The starting design is a nanobody modelled against a dienelactone hydrolase domain-containing protein from the Terrabacteria group.

Target: MQHTAKVAVMGYCMGGALTVLAAVHVSELDAAVCWYGVPPEAAGDTSTIAIPFQGHFALNDAFFPIDQADALEAKLEAGNVTYECYRYEAQHAFGNENNDIYDPVATQQAWERSLAFLSTHLLANPTANP

Starting nanobody: QVQLQESGGGLVQPGGSLRLSCAASGRISSSDWLSWFRQAPGKEREFVAVANWARGIKFYADSVQGRFTVSRDDAKNTVYLQMNSLKPEDTAVYYCAILEQRGDFILGVYWGQGTQVTVSA

Modelled complex:
């Protein structure tokens, strides 16, 4: 793999849970961003993640209760993973604009954080931030 | 690898309009995330707008909601920021950014060099 051709994964809900698993199991990834998804603990040991990880979680999530995100973060900490985990006063799928649950404030914050994180870890355009 | 070039900035009176362009050297997909940010002197860079056409997302900062509109022209491989009812507070260097996404994969993050917008009497 060319060092200058970095790649990340980003996903939402079940796709978010899959990005966590990809961070555990796929050694060719350079970063992972997860929005409101947490995989079963049996599916992989997240303390072994060796790439930068960013998570965005909803405090009032009925599908992935916040204590699952808390457990995930504890594993990341135990593994000395380079990570950022953010929590929002929102419900599951707060980023889905076609849903009454959509939360534009939380979505804006999570999007800004996702872009900044990915810019840091994927070799942003050399002329950026002059 | 995508290179971005903004244009269309300039000096305008309050209440005026400008259209910023962001021309890309590579094809822009409807699955990509297009963002506009701005940075005023002495301030941190702030979010202005983001769009993802495949997801049907267009989202604007409160300070510009109703005055700014993002759009694109597929034939010209260009994205626009239409800025109406401009205020002195809109004075900043404006940057476009593209997050290239294919399925779950992020293939790159690209920023333009910026274009100056000045709103003064």
């Amino acid at each position: 793999m060319q060092h200058t051709a970095k790649v990340a994964v980003m996903g939402y809900c079940m796709g978010g849970a899959l990005t966590v698993l990809a961070a555990v199991h796929v050694s060719e990834l350079d970063a992972a961003v997860c929005w409101y998804g947490v995989p079963p603990e049996a599916a992989g040991d997240t303390s072994t993640i060796a790439i930068p990880f960013q998570g965005h979680f909803a405090l009032n999530d009925a599908f992935f209760p916040i204590d699952q995100a808390d457990a995930l973060e504890a594993k990341l900490e135990a593994g000395n993973v380079t990570y950022e985990c953010y929590r929002y006063e929102a419900q599951h799928a707060f980023g889905n604009e076609n849903n009454d649950i959509y939360d534009p404030v939380a979505t804006q914050q999570a999007w800004e954080r996702s872009l900044a994180f990915l810019s840091t870890h994927l070799l942003a355009n050399p002329t950026a931030n002059p | 690898q995508v290179q971005l070039q903004e244009s269309g900035g300039g000096l305008v009176q309050p209440g005026g309009s400008l259209r910023l362009s962001c021309a890309a050297s590579g094809r822009i997909s409807s699955s990509d995330w297009l963002s506009w940010f701005r940075q005023a002197p002495g301030k941190e860079r702030e979010f202005v707008a983001v769009a993802n056409w495949a997801r049907g997302i267009k989202f604007y900062a409160d300070s510009v909601q109703g005055r700014f509109t993002v759009s694109r022209d597929d034939a010209k491989n260009t994205v626009y920021l239409q800025m109406n009812s401009l205020k002195p507070e809109d004075t900043a260097v404006y940057y476009c950014a593209i997050l290239e996404q294919r399925g779950d994969f992020i293939l790159g993050v690209y920023w333009g060099q910026g274009t100056q917008v000045t709103v003064s009497a």

Numbering is sequential along each chain, not by antibody convention. The nanobody's CDR3 loop pairs with a target strand at A8 and M10, while its framework and other loops cover the target helix carrying W111, L115 and L118. All structures and binding outcomes here are predictions, with no measurements behind them. Each variant is compared with the template, the best design so far.

## Position 99

Q: Binder L99 rests against target W111 and L118. Hypothetically, would L to N at position 99 make binding worse or better?

A: Far worse, by prediction, and no reliable pose emerges. A polar amide probably suits this greasy patch poorly.

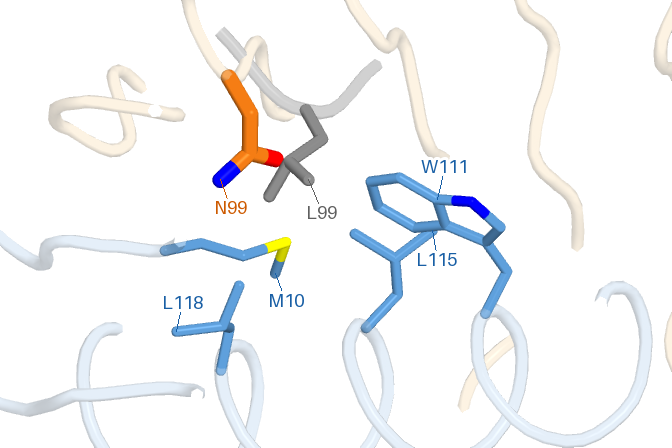
L99N near target W111, L115 and L118, with the old side chain gray, the new one orange and target residues blue. These views use one predicted model apiece and draw its polar contacts as dashes; the text follows the consensus of the predictions, so the two can differ.

## Position 107

Q: Binder L107 only grazes target K6 and V7. Is the binder improved by L to N at position 107?

A: It appears not; predicted binding worsens and the pose becomes uncertain. Such light contacts don't explain the loss.

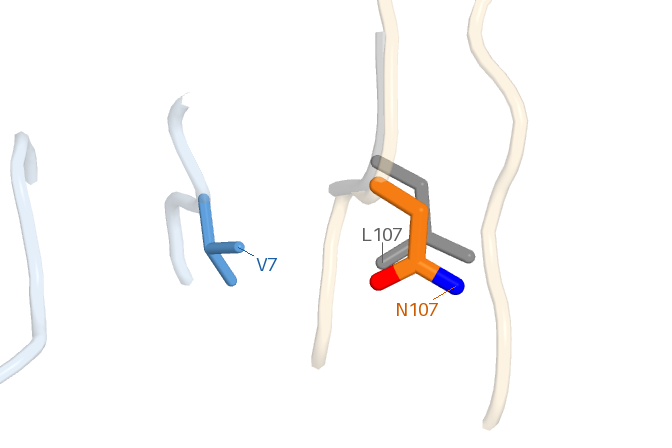
L107N beside target V7.

## Position 59

Q: Binder F59 leans on target P104 and Q108. With F to K at position 59, would the variant bind less well than the template?

A: Yes, less well in the model, with no dependable placement. Lysine likely cannot replace the ring's broad, nonpolar face.

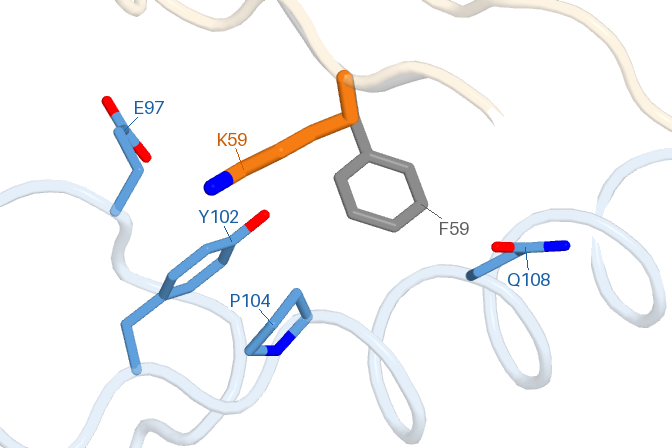
F59K laid onto the earlier pose, near target P104 and Q108.

## Position 106

Q: Binder I106 pairs its backbone with target A8 and nestles among A8, M10, L118 and L122. Would dropping I to K at position 106 mean missing a better binder?

A: No, drop it; predicted binding declines sharply and no clear pose remains. Burying a charge among these hydrophobic residues is probably costly.

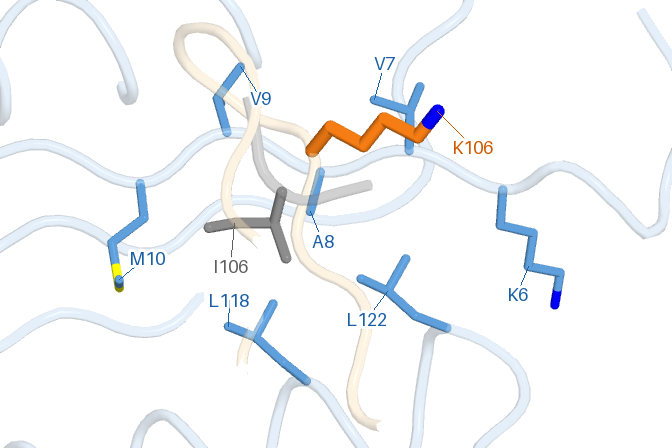
I106K laid onto the earlier pose, among target A8, M10, L118 and L122.

## Position 101

Q: Binder Q101 hydrogen-bonds to the backbone of target M10. Is binding lower or higher after Q to E at position 101?

A: Predicted to be much higher, and this becomes the template. E101 lies against target Y12 and hydrogen-bonds to it, a natural role for a carboxylate. The pose shifts too: binder S35 gains target L115 and binder R45 gains S119 and L123, while binder F47 and Y95 lose contacts. The benefit may come from this whole rearrangement.

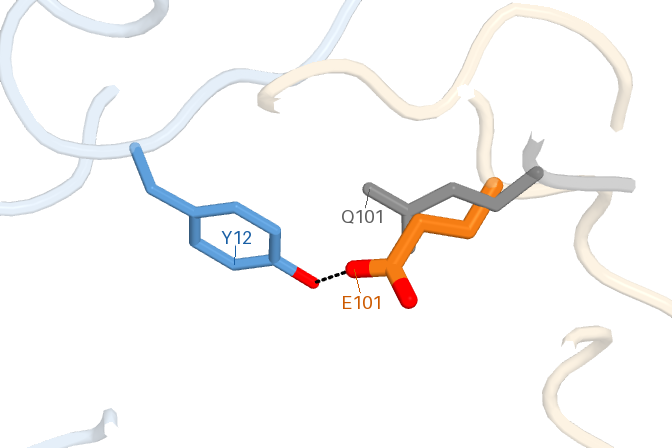
Q101E beside target Y12, with the old binder laid onto the new pose.

## Position 107 again

Q: Binder L107 now brushes target A8 and V9. Would L to R at position 107 make binding worse or better?

A: Far worse, the model says. R107 skims target K6 and V7, and the pose moves, gaining some contacts but losing those binder S35 and R45 had acquired. With asparagine also unfavorable, this position seems to prefer a nonpolar residue.

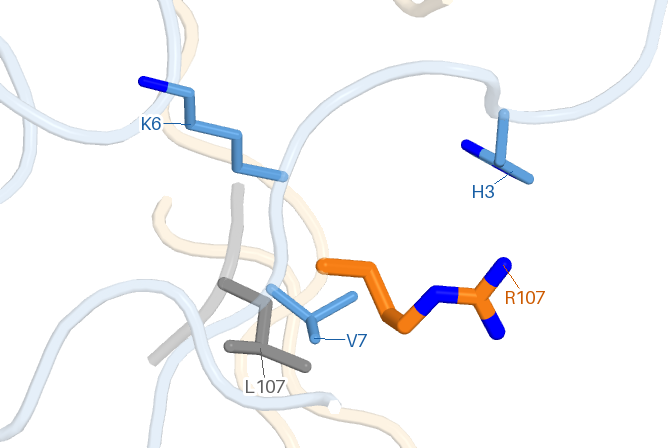
L107R near target K6 and V7, with the old binder laid onto the new pose.

## Position 55

Q: Binder R55 lies against target E97 in a salt bridge. Is the binder improved by R to Y at position 55?

A: It appears not; predicted binding falls steeply, leaving no trustworthy pose. Losing the charge pair is the likely cause.

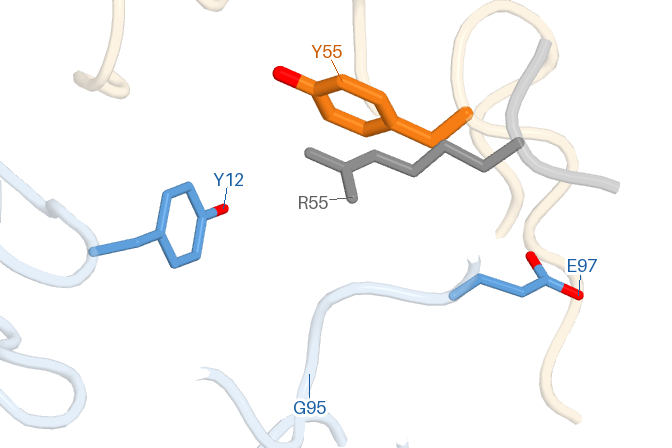
R55Y near target G95 and E97.

## Position 109

Q: Binder V109 touches target L122. With V to F at position 109, would the variant bind less well than the template?

A: No, it is expected to bind better, and becomes the template. F109 spans target A8, L118 and L122, and binder L107 settles against V9. The larger ring plausibly fills space between strand and helix.

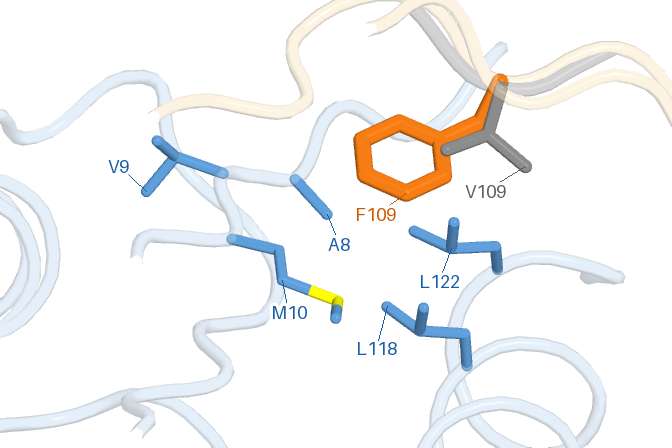
V109F among target A8, L118 and L122.

## Position 57

Q: Binder I57 sits against target E97. Would skipping I to Y at position 57 mean missing a better binder?

A: No, skip it; computed binding drops heavily. Y57 hydrogen-bonds to target E97 and the G95 backbone and reaches Y102, but binder V50 and L99 lose target W111. The bulky ring may win peripheral contacts at the core's expense.

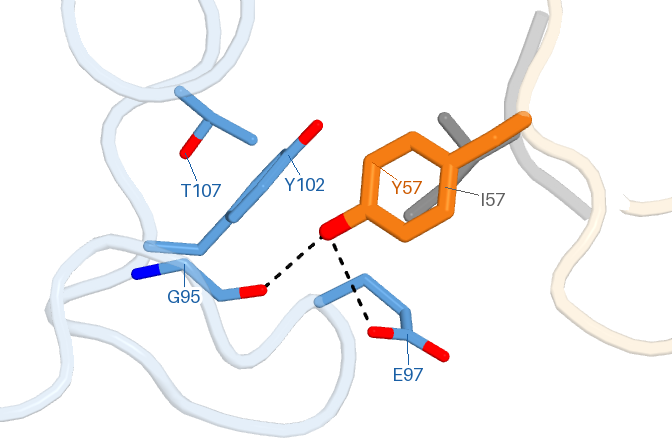
I57Y near target G95, E97 and Y102.

## Position 109 again

Q: Binder F109 contacts target A8, L118 and L122. Is binding lower or higher after F to L at position 109?

A: Lower, as modelled. L109 keeps only L118, and binder L107 loses target V9. Like valine, leucine seems too small to bridge the gap.

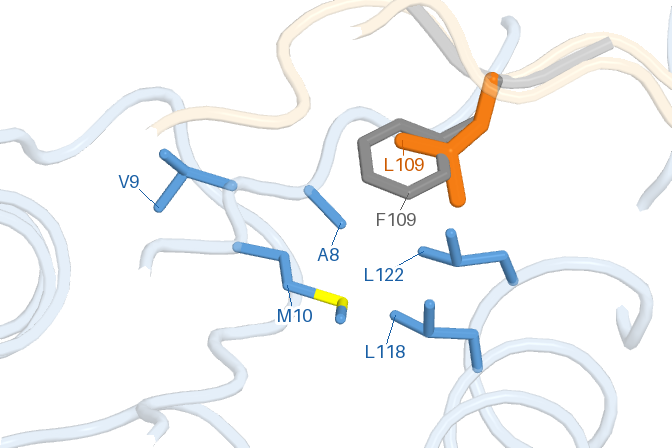
F109L among target A8, L118 and L122.

## Position 101 again

Q: Binder E101 touches and hydrogen-bonds to target Y12. Would E to I at position 101 make binding worse or better?

A: Much worse, by prediction, with no settled pose. Isoleucine's side chain cannot hydrogen-bond, which probably matters here.

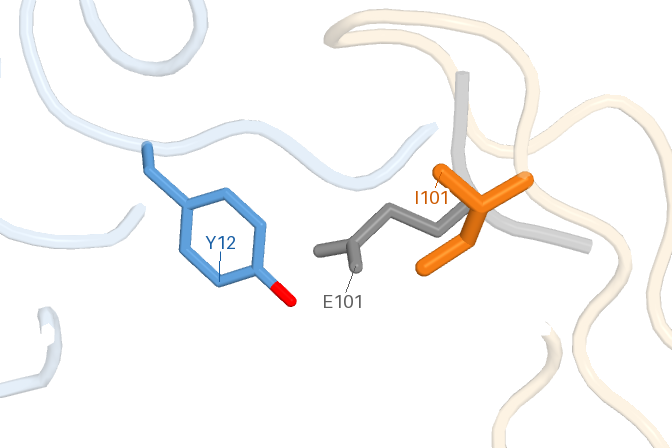
E101I laid onto the earlier pose, beside target Y12.

## Position 57 again

Q: Binder I57 still rests on target E97. Is the binder improved by I to T at position 57?

A: It appears not; predicted binding is about the same, so the template stays. T57 makes only glancing contact with target E97 and Y102. Compact size may count for more here than polarity.

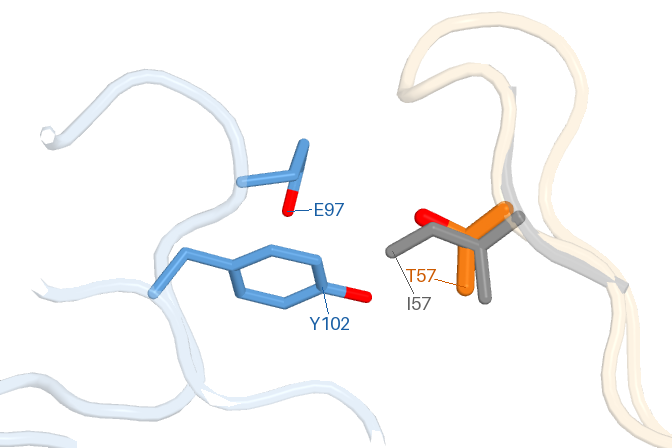
I57T near target E97 and Y102.

## Positions 55 and 105

Q: Binder R55 salt-bridges target E97 and hydrogen-bonds to the G95 backbone; binder F105 meets target G15 and L18. With R to P at position 55 and F to Y at position 105, would the variant bind less well?

A: Yes, far less well in the model, and its placement is unresolved. Proline removes the charge pair and tyrosine brings a hydroxyl to a nonpolar spot; either could be responsible.

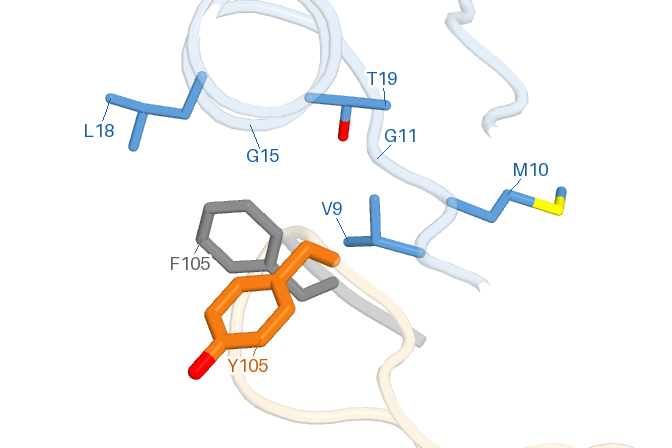
F105Y near target G15 and L18.

## Position 104

Q: Binder D104 pairs backbone to backbone with target Y12. Would leaving out D to W at position 104 mean missing a better binder?

A: No, leave it out; predicted binding is far weaker. The backbone bond survives, but binder E101 loses target Y12 and binder L99 loses target W111. The large indole may push the loop out of place.

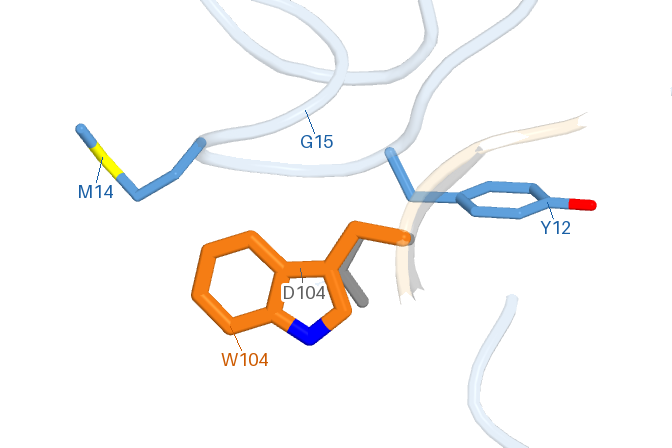
D104W near target Y12, M14 and G15.

## Positions 53 and 105

Q: Binder W53 has no stable target contact, while binder F105 sits against target G15 and L18. Is binding lower or higher after W to S at position 53 and F to M at position 105?

A: Higher, by prediction, and both changes enter the template. S53 also has no lasting contact, and M105 keeps G15 and L18. Binder D104 now lies against target Y12 and hydrogen-bonds to the G15 backbone. Flexible methionine may let the loop settle, but neither change can be credited alone.

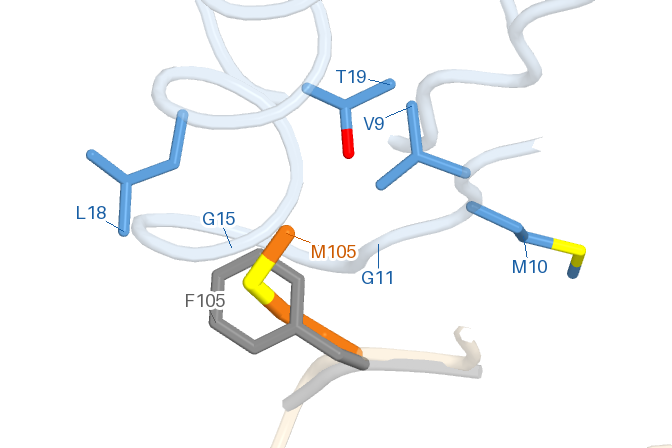
F105M near target G15 and L18.

## Positions 59 and 109

Q: Binder F59 covers target T107, Q108 and W111; binder F109 covers target A8, V9, L118 and L122. Would F to M at position 59 with F to L at position 109 make binding worse or better?

A: Far worse, as computed. M59 keeps the same partners, but L109 retains only L118. Binder S35 loses target L115, and binder W111 loses target L122. Leucine at 109 was unfavorable alone, so it probably contributes; methionine's share is unknown.

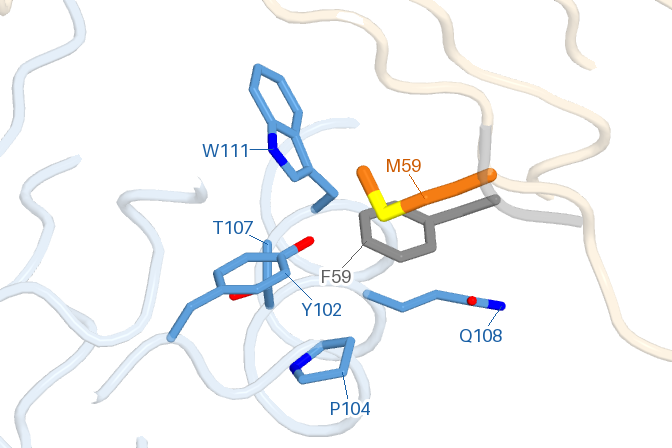
F59M near target T107, Q108 and W111.

## Position 101 revisited

Q: Binder E101 still contacts and hydrogen-bonds to target Y12. Is the binder improved by E to Y at position 101?

A: It appears not; predicted binding is much poorer, without a convincing pose. Tyrosine can hydrogen-bond, but its bulk and lack of charge probably make it a poor substitute.

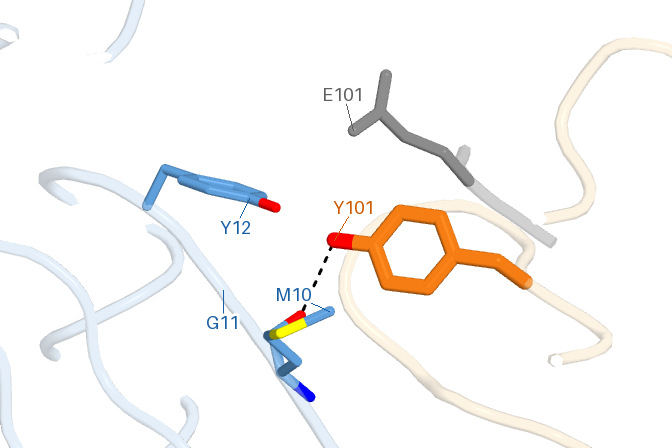
E101Y near target M10, G11 and Y12.

## What this target wants

The best design carries W53S, Q101E, F105M and V109F. It is predicted to bind far better than the start, with a confidently modelled interface.

Final nanobody: QVQLQESGGGLVQPGGSLRLSCAASGRISSSDWLSWFRQAPGKEREFVAVANSARGIKFYADSVQGRFTVSRDDAKNTVYLQMNSLKPEDTAVYYCAILEERGDMILGFYWGQGTQVTVSA

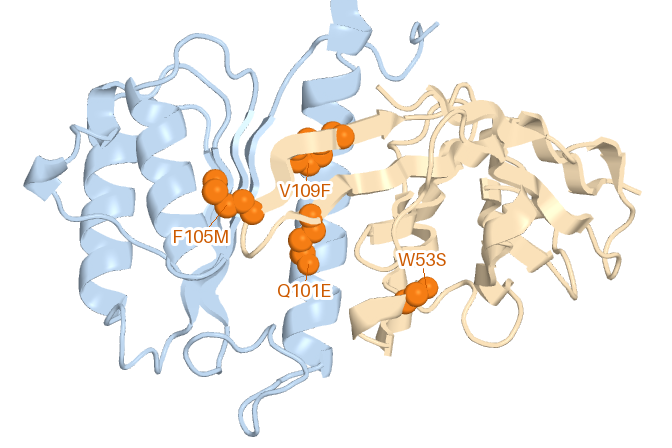
The final complex, target pale blue and binder pale orange, with side chains that differ from the start as orange spheres.

The predictions favor a hydrophobic core: binder L99 against target W111 and L115, I106 against target M10 and W111, L107 beside target V9, and a large ring at 109 bridging target A8, V9, L118 and L122. They also favor keeping binder F59 on the target helix.

Around that core, they favor specific polar partners: binder E101 for target Y12, binder R55 for target E97, and a small D104 within a CDR3 whose backbone pairs with target M10 and Y12. Binder position 57 accepts compact isoleucine or threonine, while M105 is supported only together with S53.

The predictions argue against polar or charged residues in the core, shrinking F109, removing the charges at 55 and 101, and bulky rings at 57, 101 or 104, even when a ring adds contacts of its own.